# Pairing a minibinder with the strand edges of a Rieske protein

An exposed β-strand poses a double chemical problem: its backbone needs precisely aligned hydrogen-bond partners, while the greasy and charged side chains around it need compatible neighbours. Here a 67-residue minibinder faced such a site on a Rieske domain-containing protein from Pseudomonadota. All structures and binding effects were computed with a model, not measured.

Target sequence: MMAFRDCDVVITRQNGQVIAFNNACPHLRLPLFEPKERSAGDESPIPPASTFTEDSGIRCRWHQSCFDLQSGEIKSWCDNLQEDGTSPGMEYLGDISKNRTALQIFPCRTDKDYIWLSLD

Starting binder: QRLIPLTFRLPAGYPAVVLRLRRVRDEEGRPAIRVEVVALRAVGGDPPVEEAERRRLAAELEIEIRN

Predicted starting complex, target first:
């Protein structure tokens, strides 16, 4: 029996190492890459795609949190928020800086040309 | 947690892949995982991949789920 939850997984090669991580940013569960279709009436801008950093991290496109791709640990949290935890131009949402959560990394390994991924 | 192998090959020229994984039931009603390629990141940029090209590249993936 598989203990698996539905998710989108990003698989990438960084410095010769294959890395797998959840495509949902742990902050608000928004997609790091390739946004889903919008709800009807949603006309908010979609930001440029999340970026890989030179120190083996991923910087989230939405609020600029940065996570280490080896461990998932937070390198910085919501770097584009104001000091009171609000987002510029979206202050009506209040303080969205809480609930610091690491990025989910999926265990994986390579065997010749194939990539093996843990789905737990 | 148990490691459940999902094996596949990354297509040439695409350093990153976004896979959508969904729990489904097979024809015998047994648990299974449907895997869909939802995005491919190309070398030198991230242009949208046409749906037909995405389907062709997904056919080159040898995705297998082992229990």
């Amino acid at each position: 029996m598989m203990a698996f939850r539905d998710c989108d997984v990003v698989i990438t090669r960084q410095n010769g190492q294959v890395i797998a991580f959840n495509n949902a940013c742990p902050h608000l569960r928004l997609p790091l890459f390739e946004p889903k279709e919008r709800s009807a009436g949603d006309e908010s801008p979609i930001p440029p795609a999340s970026t890989f950093t030179e120190d083996s991290g991923i910087r989230c496109r939405w609020h600029q949190s940065c996570f280490d791709l080896q461990s998932g640990e937070i390198k910085s949290w919501c770097d584009n928020l104001q000091e009171d935890g609000t987002s510029p131009g979206m202050e009506y949402l209040g303080d969205i800086s809480k609930n610091r959560t690491a990025l989910q990394i999926f265990p994986c390994r390579t065997d010749k040309d194939y990539i093996w991924l843990s789905l737990d | 947690q148990r490691l459940i192998p999902l094996t596949f090959r990354l297509p040439a020229g695409y350093p990153a892949v976004v896979l959508r994984l969904r729990r489904v039931r097979d024809e015998e009603g047994r648990p299974a995982i449907r895997v869909e390629v939802v995005a491919l990141r190309a070398v030198g940029g991230d242009p949208p991949v046409e749906e037909a090209e995405r389907r062709r590249l997904a056919a080159e993936l040898e995705i297998e789920i082992r229990n």

Each step made one or more replacements in the binder and was judged against the baseline, the best design up to that point.

## The first strand near the target's termini

Step 1 was I4P, at an isoleucine resting against target Met2 and Leu119. The replacement was predicted to be tolerated, and the baseline stayed. Proline made no lasting contact, which suggested that this packing was dispensable.

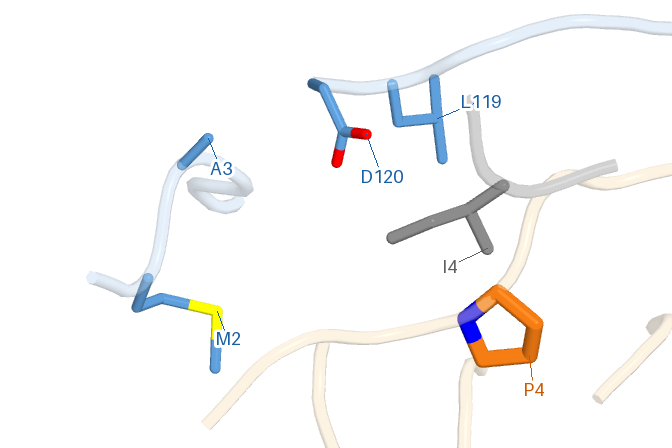
I4P beside target Met2, Leu119 and Asp120, with the old side chain gray, the new one orange and target residues blue. These views use one predicted model apiece and draw its polar contacts as dashes; some don't hold up in repeat predictions, and the text doesn't count them.

Step 2 combined I4K, at the same isoleucine, with E62V, at a glutamate grazing target Tyr114. Predicted affinity was essentially unchanged, and neither was kept. Valine still grazed Tyr114, while lysine found no stable partner, again implying that the side chain at binder position 4 contributed little.

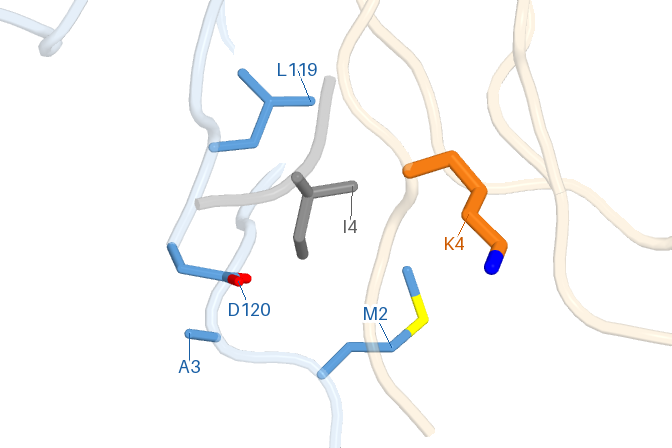
I4K near target Met2, Leu119 and Asp120.

## The second strand and the acidic patch

Step 3 made L21I/R23L. Binder Leu21 had touched target Phe4, Val9 and Leu119, and binder Arg23 had contacted Phe4 and formed a salt bridge with target Asp6. The pair was predicted to be harmless but was not adopted. Ile21 kept its backbone bond to target Cys7, though the salt bridge and most Phe4 contact vanished. New packing between binder Leu19 and target Ile11 may have compensated.

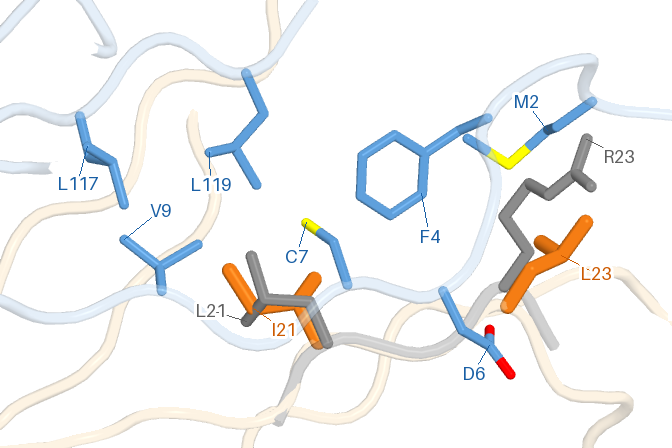
L21I/R23L with target Phe4, Asp6, Cys7, Val9 and Leu119.

In step 4, Q1N/R20Q/L21Y altered the same leucine, a glutamine lying against target Asp120, and an arginine salt-bridged to target Asp8. Predicted affinity was lower, so the baseline stood. Asn1 kept its contact, Gln20 offered Asp8 a neutral hydrogen bond, and Tyr21 no longer reached target Phe4. Binder Pro15 also lost its backbone bond to target Arg13. Either the missing charge or the bulky ring could have been responsible.

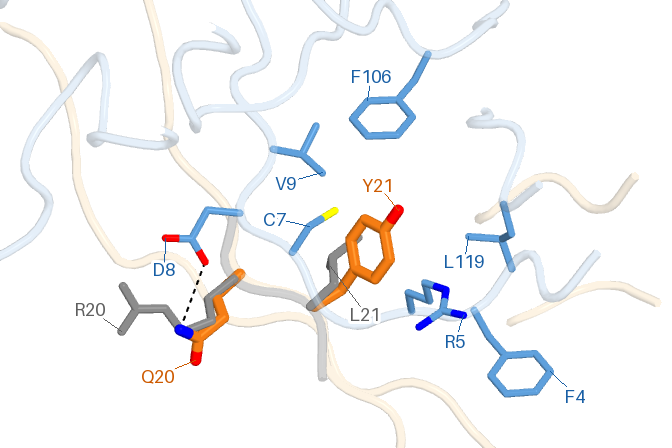
R20Q/L21Y among target Phe4, Cys7, Asp8, Val9 and Leu119.

## Along the target's C-terminal strand

Step 5, Q1R/E62R, put arginines where the binder had met target Asp120 and brushed target Tyr114. The predicted effect was neutral, and both were dropped. Arg1 lay against Asp120 without forming a salt bridge, and Arg62 had no persistent partner.

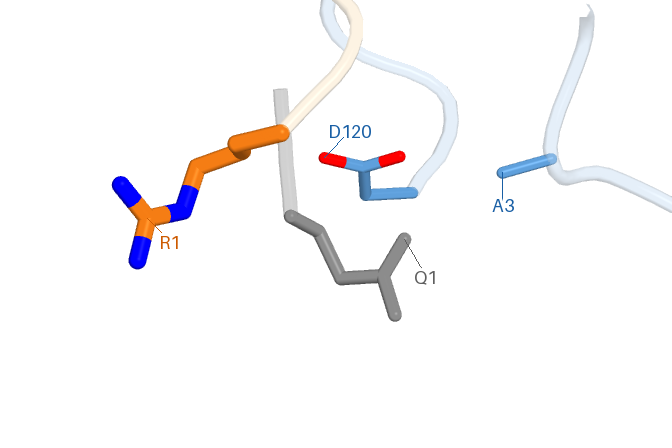
Q1R beside target Ala3 and Asp120.

Step 6 tried F8L, where the ring had nestled against target Ile11 and Ile115 and the backbone had bonded to Ile115. Leucine was predicted to be tolerated, though the baseline retained phenylalanine. It touched both isoleucines without that backbone bond, so another sizeable hydrophobic group apparently sufficed.

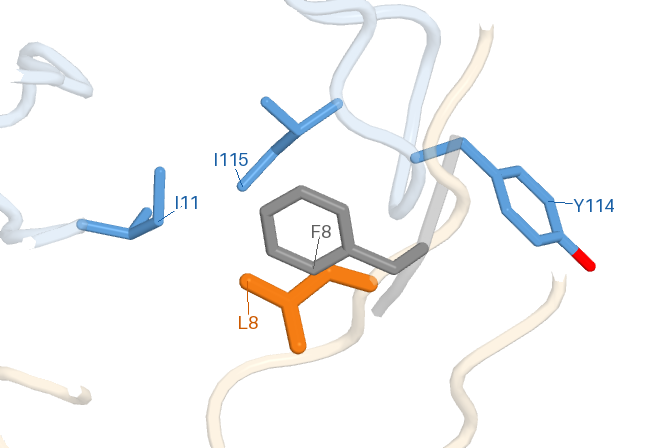
F8L with target Ile11, Tyr114 and Ile115.

Step 7, E62Q, removed the charge from the glutamate skimming target Tyr114. Predicted affinity hardly moved, and the baseline held. Glutamine made no sustained contact, consistent with a peripheral position.

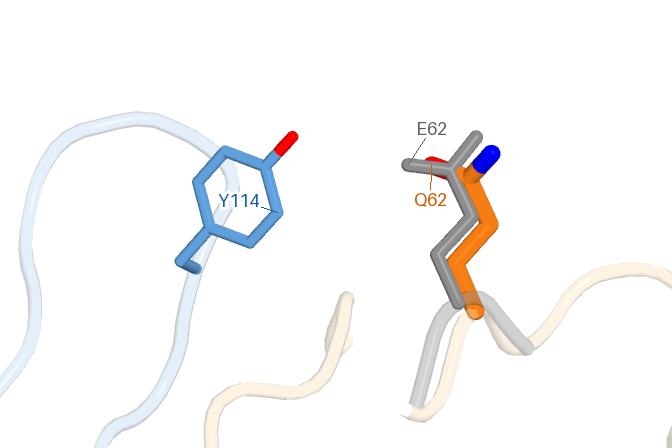
E62Q near target Tyr114.

## Around target Phe4 and Trp116

Step 8 introduced P5T/R23M/I33V. Binder Pro5 had leaned on target Trp116, binder Arg23 had engaged target Phe4 and Asp6, and binder Ile33 had also touched Phe4. The combination was predicted to be helpful and became the baseline. Thr5 stayed on Trp116, Met23 kept the Phe4 packing and a backbone bond to Asp6 without the salt bridge, and Val33 lost steady contact. These contacts did not explain the gain. Threonine suits a strand better than proline does, but its contribution was not isolated.

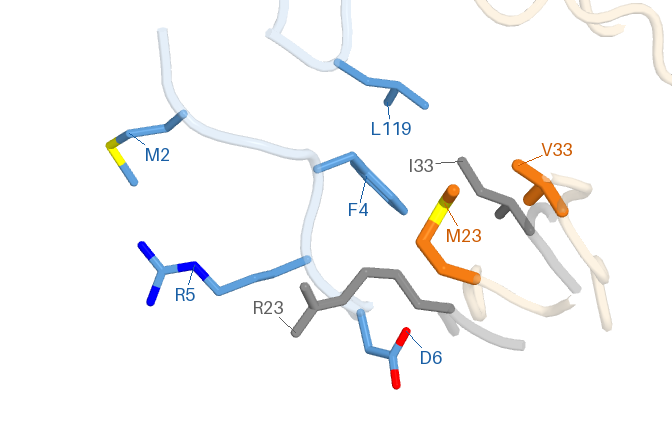
R23M/I33V with target Met2, Phe4, Asp6 and Leu119.

## The connecting loop and the second strand

Step 9 was L10V, at a loop leucine in only glancing contact with target Ile11 and Arg13. Predicted affinity was much lower, and valine was rejected. It had no stable target contact, but so small a loss hardly accounted for the result. Leucine may have supported the loop's shape.

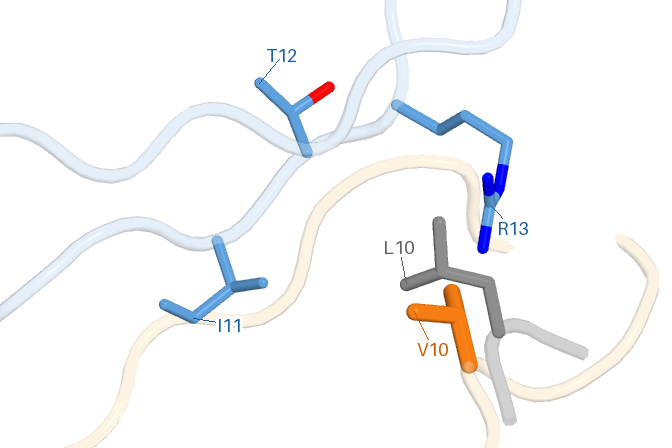
L10V near target Ile11, Thr12 and Arg13.

Step 10, L10I/R20I, changed that leucine along with the arginine paired with target Asp8. The predicted effect was negative, and neither carried forward. The binder shifted, setting Ile10 against target Arg13 and Ile20 against target Asp8 and Phe33. Binder Leu19 now bonded to the backbone of target Ile11 instead of Val9. This slipped pairing probably mattered, although either replacement could have caused it.

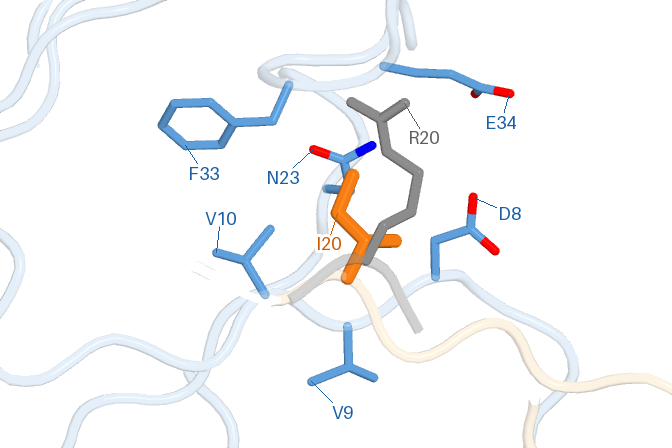
R20I near target Asp8, Val9 and Phe33, with the old binder laid onto the new pose.

Step 11 made A16L, at an alanine then touching target Phe52. Leucine was predicted to be advantageous and entered the baseline. It reached target Val10, Thr12 and Phe33 as well as Phe52, probably burying a largely hydrophobic patch that a methyl group could not cover.

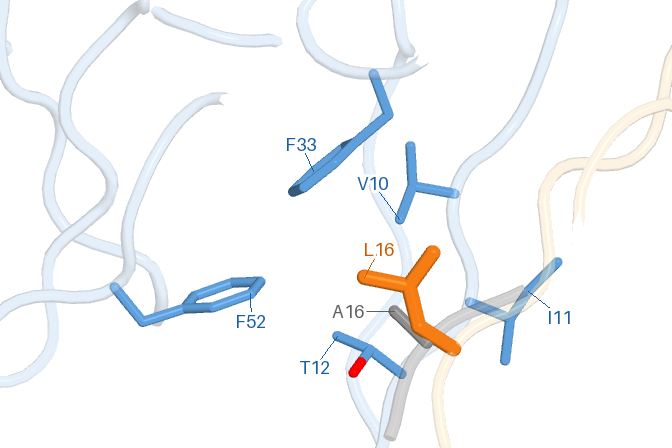
A16L with target Val10, Thr12, Phe33 and Phe52.

## The hydrophobic face of the first strand

Step 12, F8H, exchanged the ring then lying against target Ile11, Ile115 and Leu117. Histidine was predicted to be harmful and was discarded. It merely brushed target Asp113 and Ile115, and the strand slid by two residues, with binder Ile4 taking over from Leu6 as the backbone partner of target Leu117. Since leucine had been tolerated here, hydrophobicity seemed to matter more than a ring.

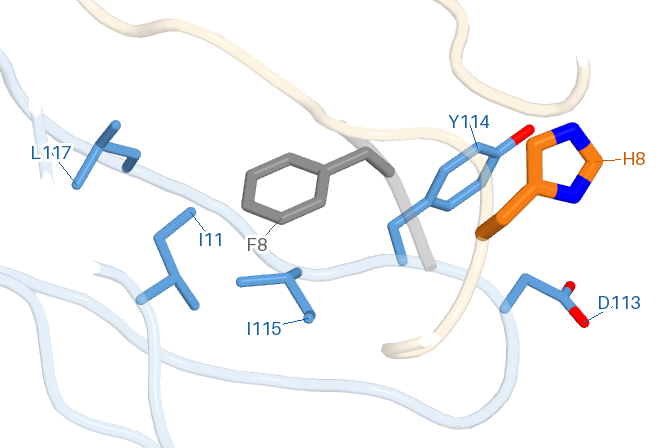
F8H among target Ile11, Asp113, Ile115 and Leu117.

Step 13 tried L6H, at a leucine packed against target Leu117 and Leu119. Predicted affinity was lower, so leucine stayed. Histidine preserved the backbone bond to Leu117 but packed only against Leu119, its polar ring likely a poor match for these aliphatic neighbours.

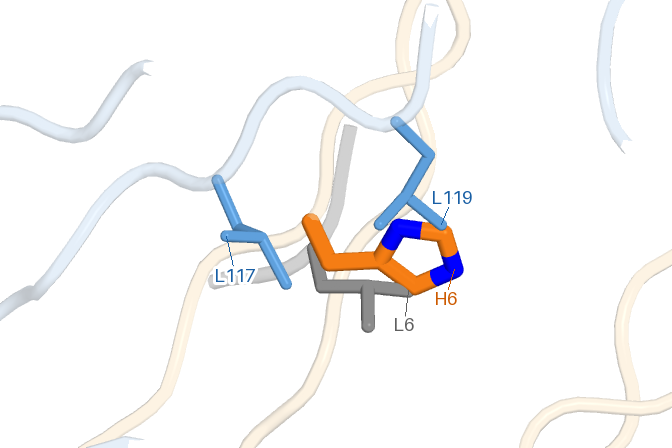
L6H beside target Leu117 and Leu119.

## Polar neighbours of the second strand

Step 14 was V18T, where valine had contacted target Asn23. The predicted effect was positive, and threonine joined the baseline. It lay against target Glu34 instead. A hydroxyl on a similarly shaped side chain plausibly suited these polar surroundings, although it formed no evident hydrogen bond to the target.

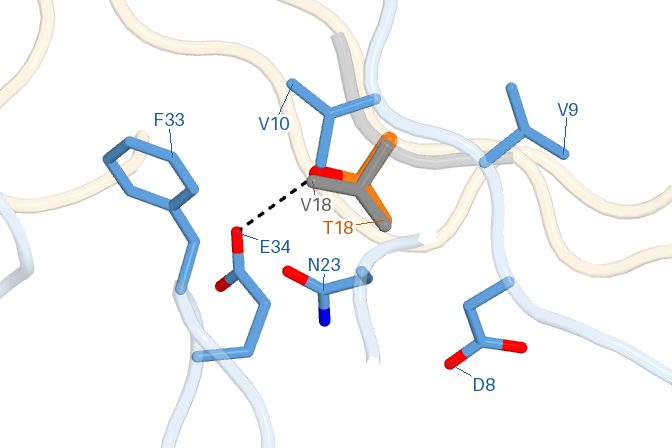
V18T with target Val10, Asn23, Phe33 and Glu34.

Step 15 made M23R/E60S. The methionine had rested on target Met2 and Phe4, while the glutamate, in the binder's helix, had no regular target partner. Predicted affinity was higher, and both were kept. Arg23 retained the packing and restored the salt bridge to target Asp6, while Ser60 stayed off the interface. The bridge may have helped, but it was not tested alone, and steps 3 and 8 had lost it without a net predicted penalty.

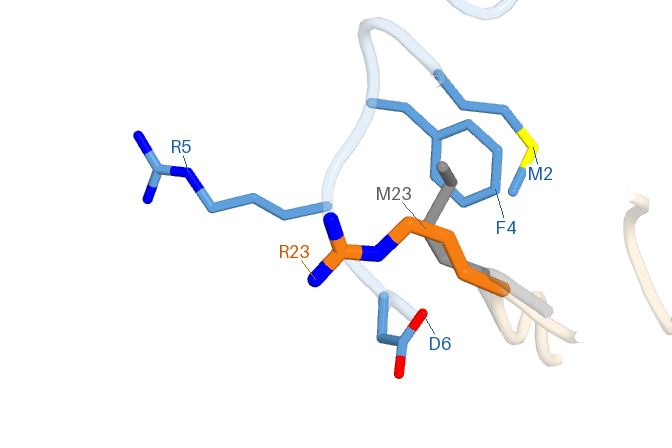
M23R beside target Met2, Phe4 and Asp6.

## The first strand, its loop and the third strand

Step 16 introduced L6F/R9A/A32E. Binder Leu6 had held target Leu117 and Leu119, binder Arg9 had touched target Tyr114 and salt-bridged Asp113, and binder Ala32 had grazed target Met2. The set was predicted to be severely damaging and was not retained. Phe6 moved to target Ile11 and lost its backbone bond, while Ala9 and Glu32 made no lasting contacts. Disrupted strand pairing and the missing salt bridge may both have contributed.

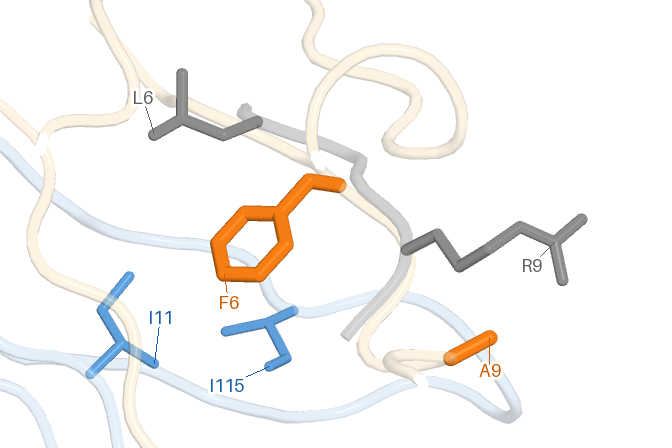
L6F/R9A near target Ile11 and Ile115, with the old binder laid onto the new pose.

Step 17, L10A, shortened the loop leucine, which by now rested on target Ile115. The predicted effect was strongly negative, leaving the baseline in place. Alanine only skimmed target Asp113, and binder Pro15 lost its backbone bond to target Arg13. Together with the valine and isoleucine variants, this suggested that the loop depended on leucine's length and shape.

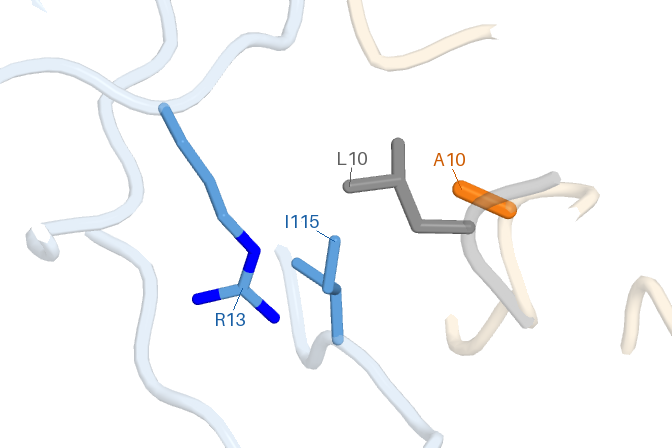
L10A with target Arg13 and Ile115.

Step 18 was V33Y, at a valine then in contact with target Phe4. Predicted affinity was far lower, and valine remained. Tyrosine found no stable partner, binder Ile4 and Arg23 lost target Met2, and binder Arg22 lost its salt bridge to target Asp8. The large ring probably disturbed a corner that had accommodated isoleucine or valine.

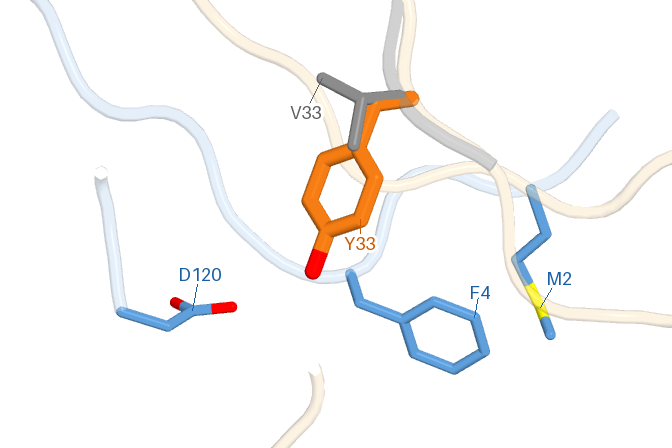
V33Y near target Met2, Phe4 and Asp120.

## The interface as a whole

The best design was the baseline from step 15, with much higher predicted affinity than the start and a confidently modelled interface. It carried P5T/A16L/V18T/I33V/E60S, position 23 having returned to arginine.

Final binder: QRLITLTFRLPAGYPLVTLRLRRVRDEEGRPAVRVEVVALRAVGGDPPVEEAERRRLAASLEIEIRN

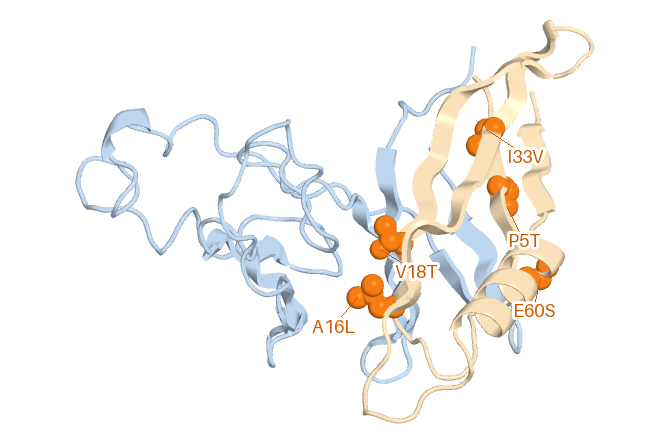
The final complex, with the target pale blue, the binder pale orange and side chains differing from the start as orange spheres.

The predictions favored two binder strands held in register: positions 4, 6 and 8 paired with the backbone of target Leu119, Leu117 and Ile115, and positions 17, 19 and 21 with target Ile11, Val9 and Cys7. On that framework they favored leucine at binder positions 6, 10 and 16, phenylalanine or leucine at 8, threonine at 18 and a compact aliphatic residue at 33. In the best design, binder Arg9 met target Asp113, Arg20 and Arg22 met target Asp8, and Arg23 met target Asp6, though no salt bridge was tested in isolation.

Binder positions 1, 4 and 62 accepted varied side chains. The predictions argued against histidine on the hydrophobic face at 6 or 8, shorter or β-branched residues at 10, and a bulky ring at 33. Less certainly, since other replacements came with them, they also disfavored changes that removed the arginine at 9 or 20.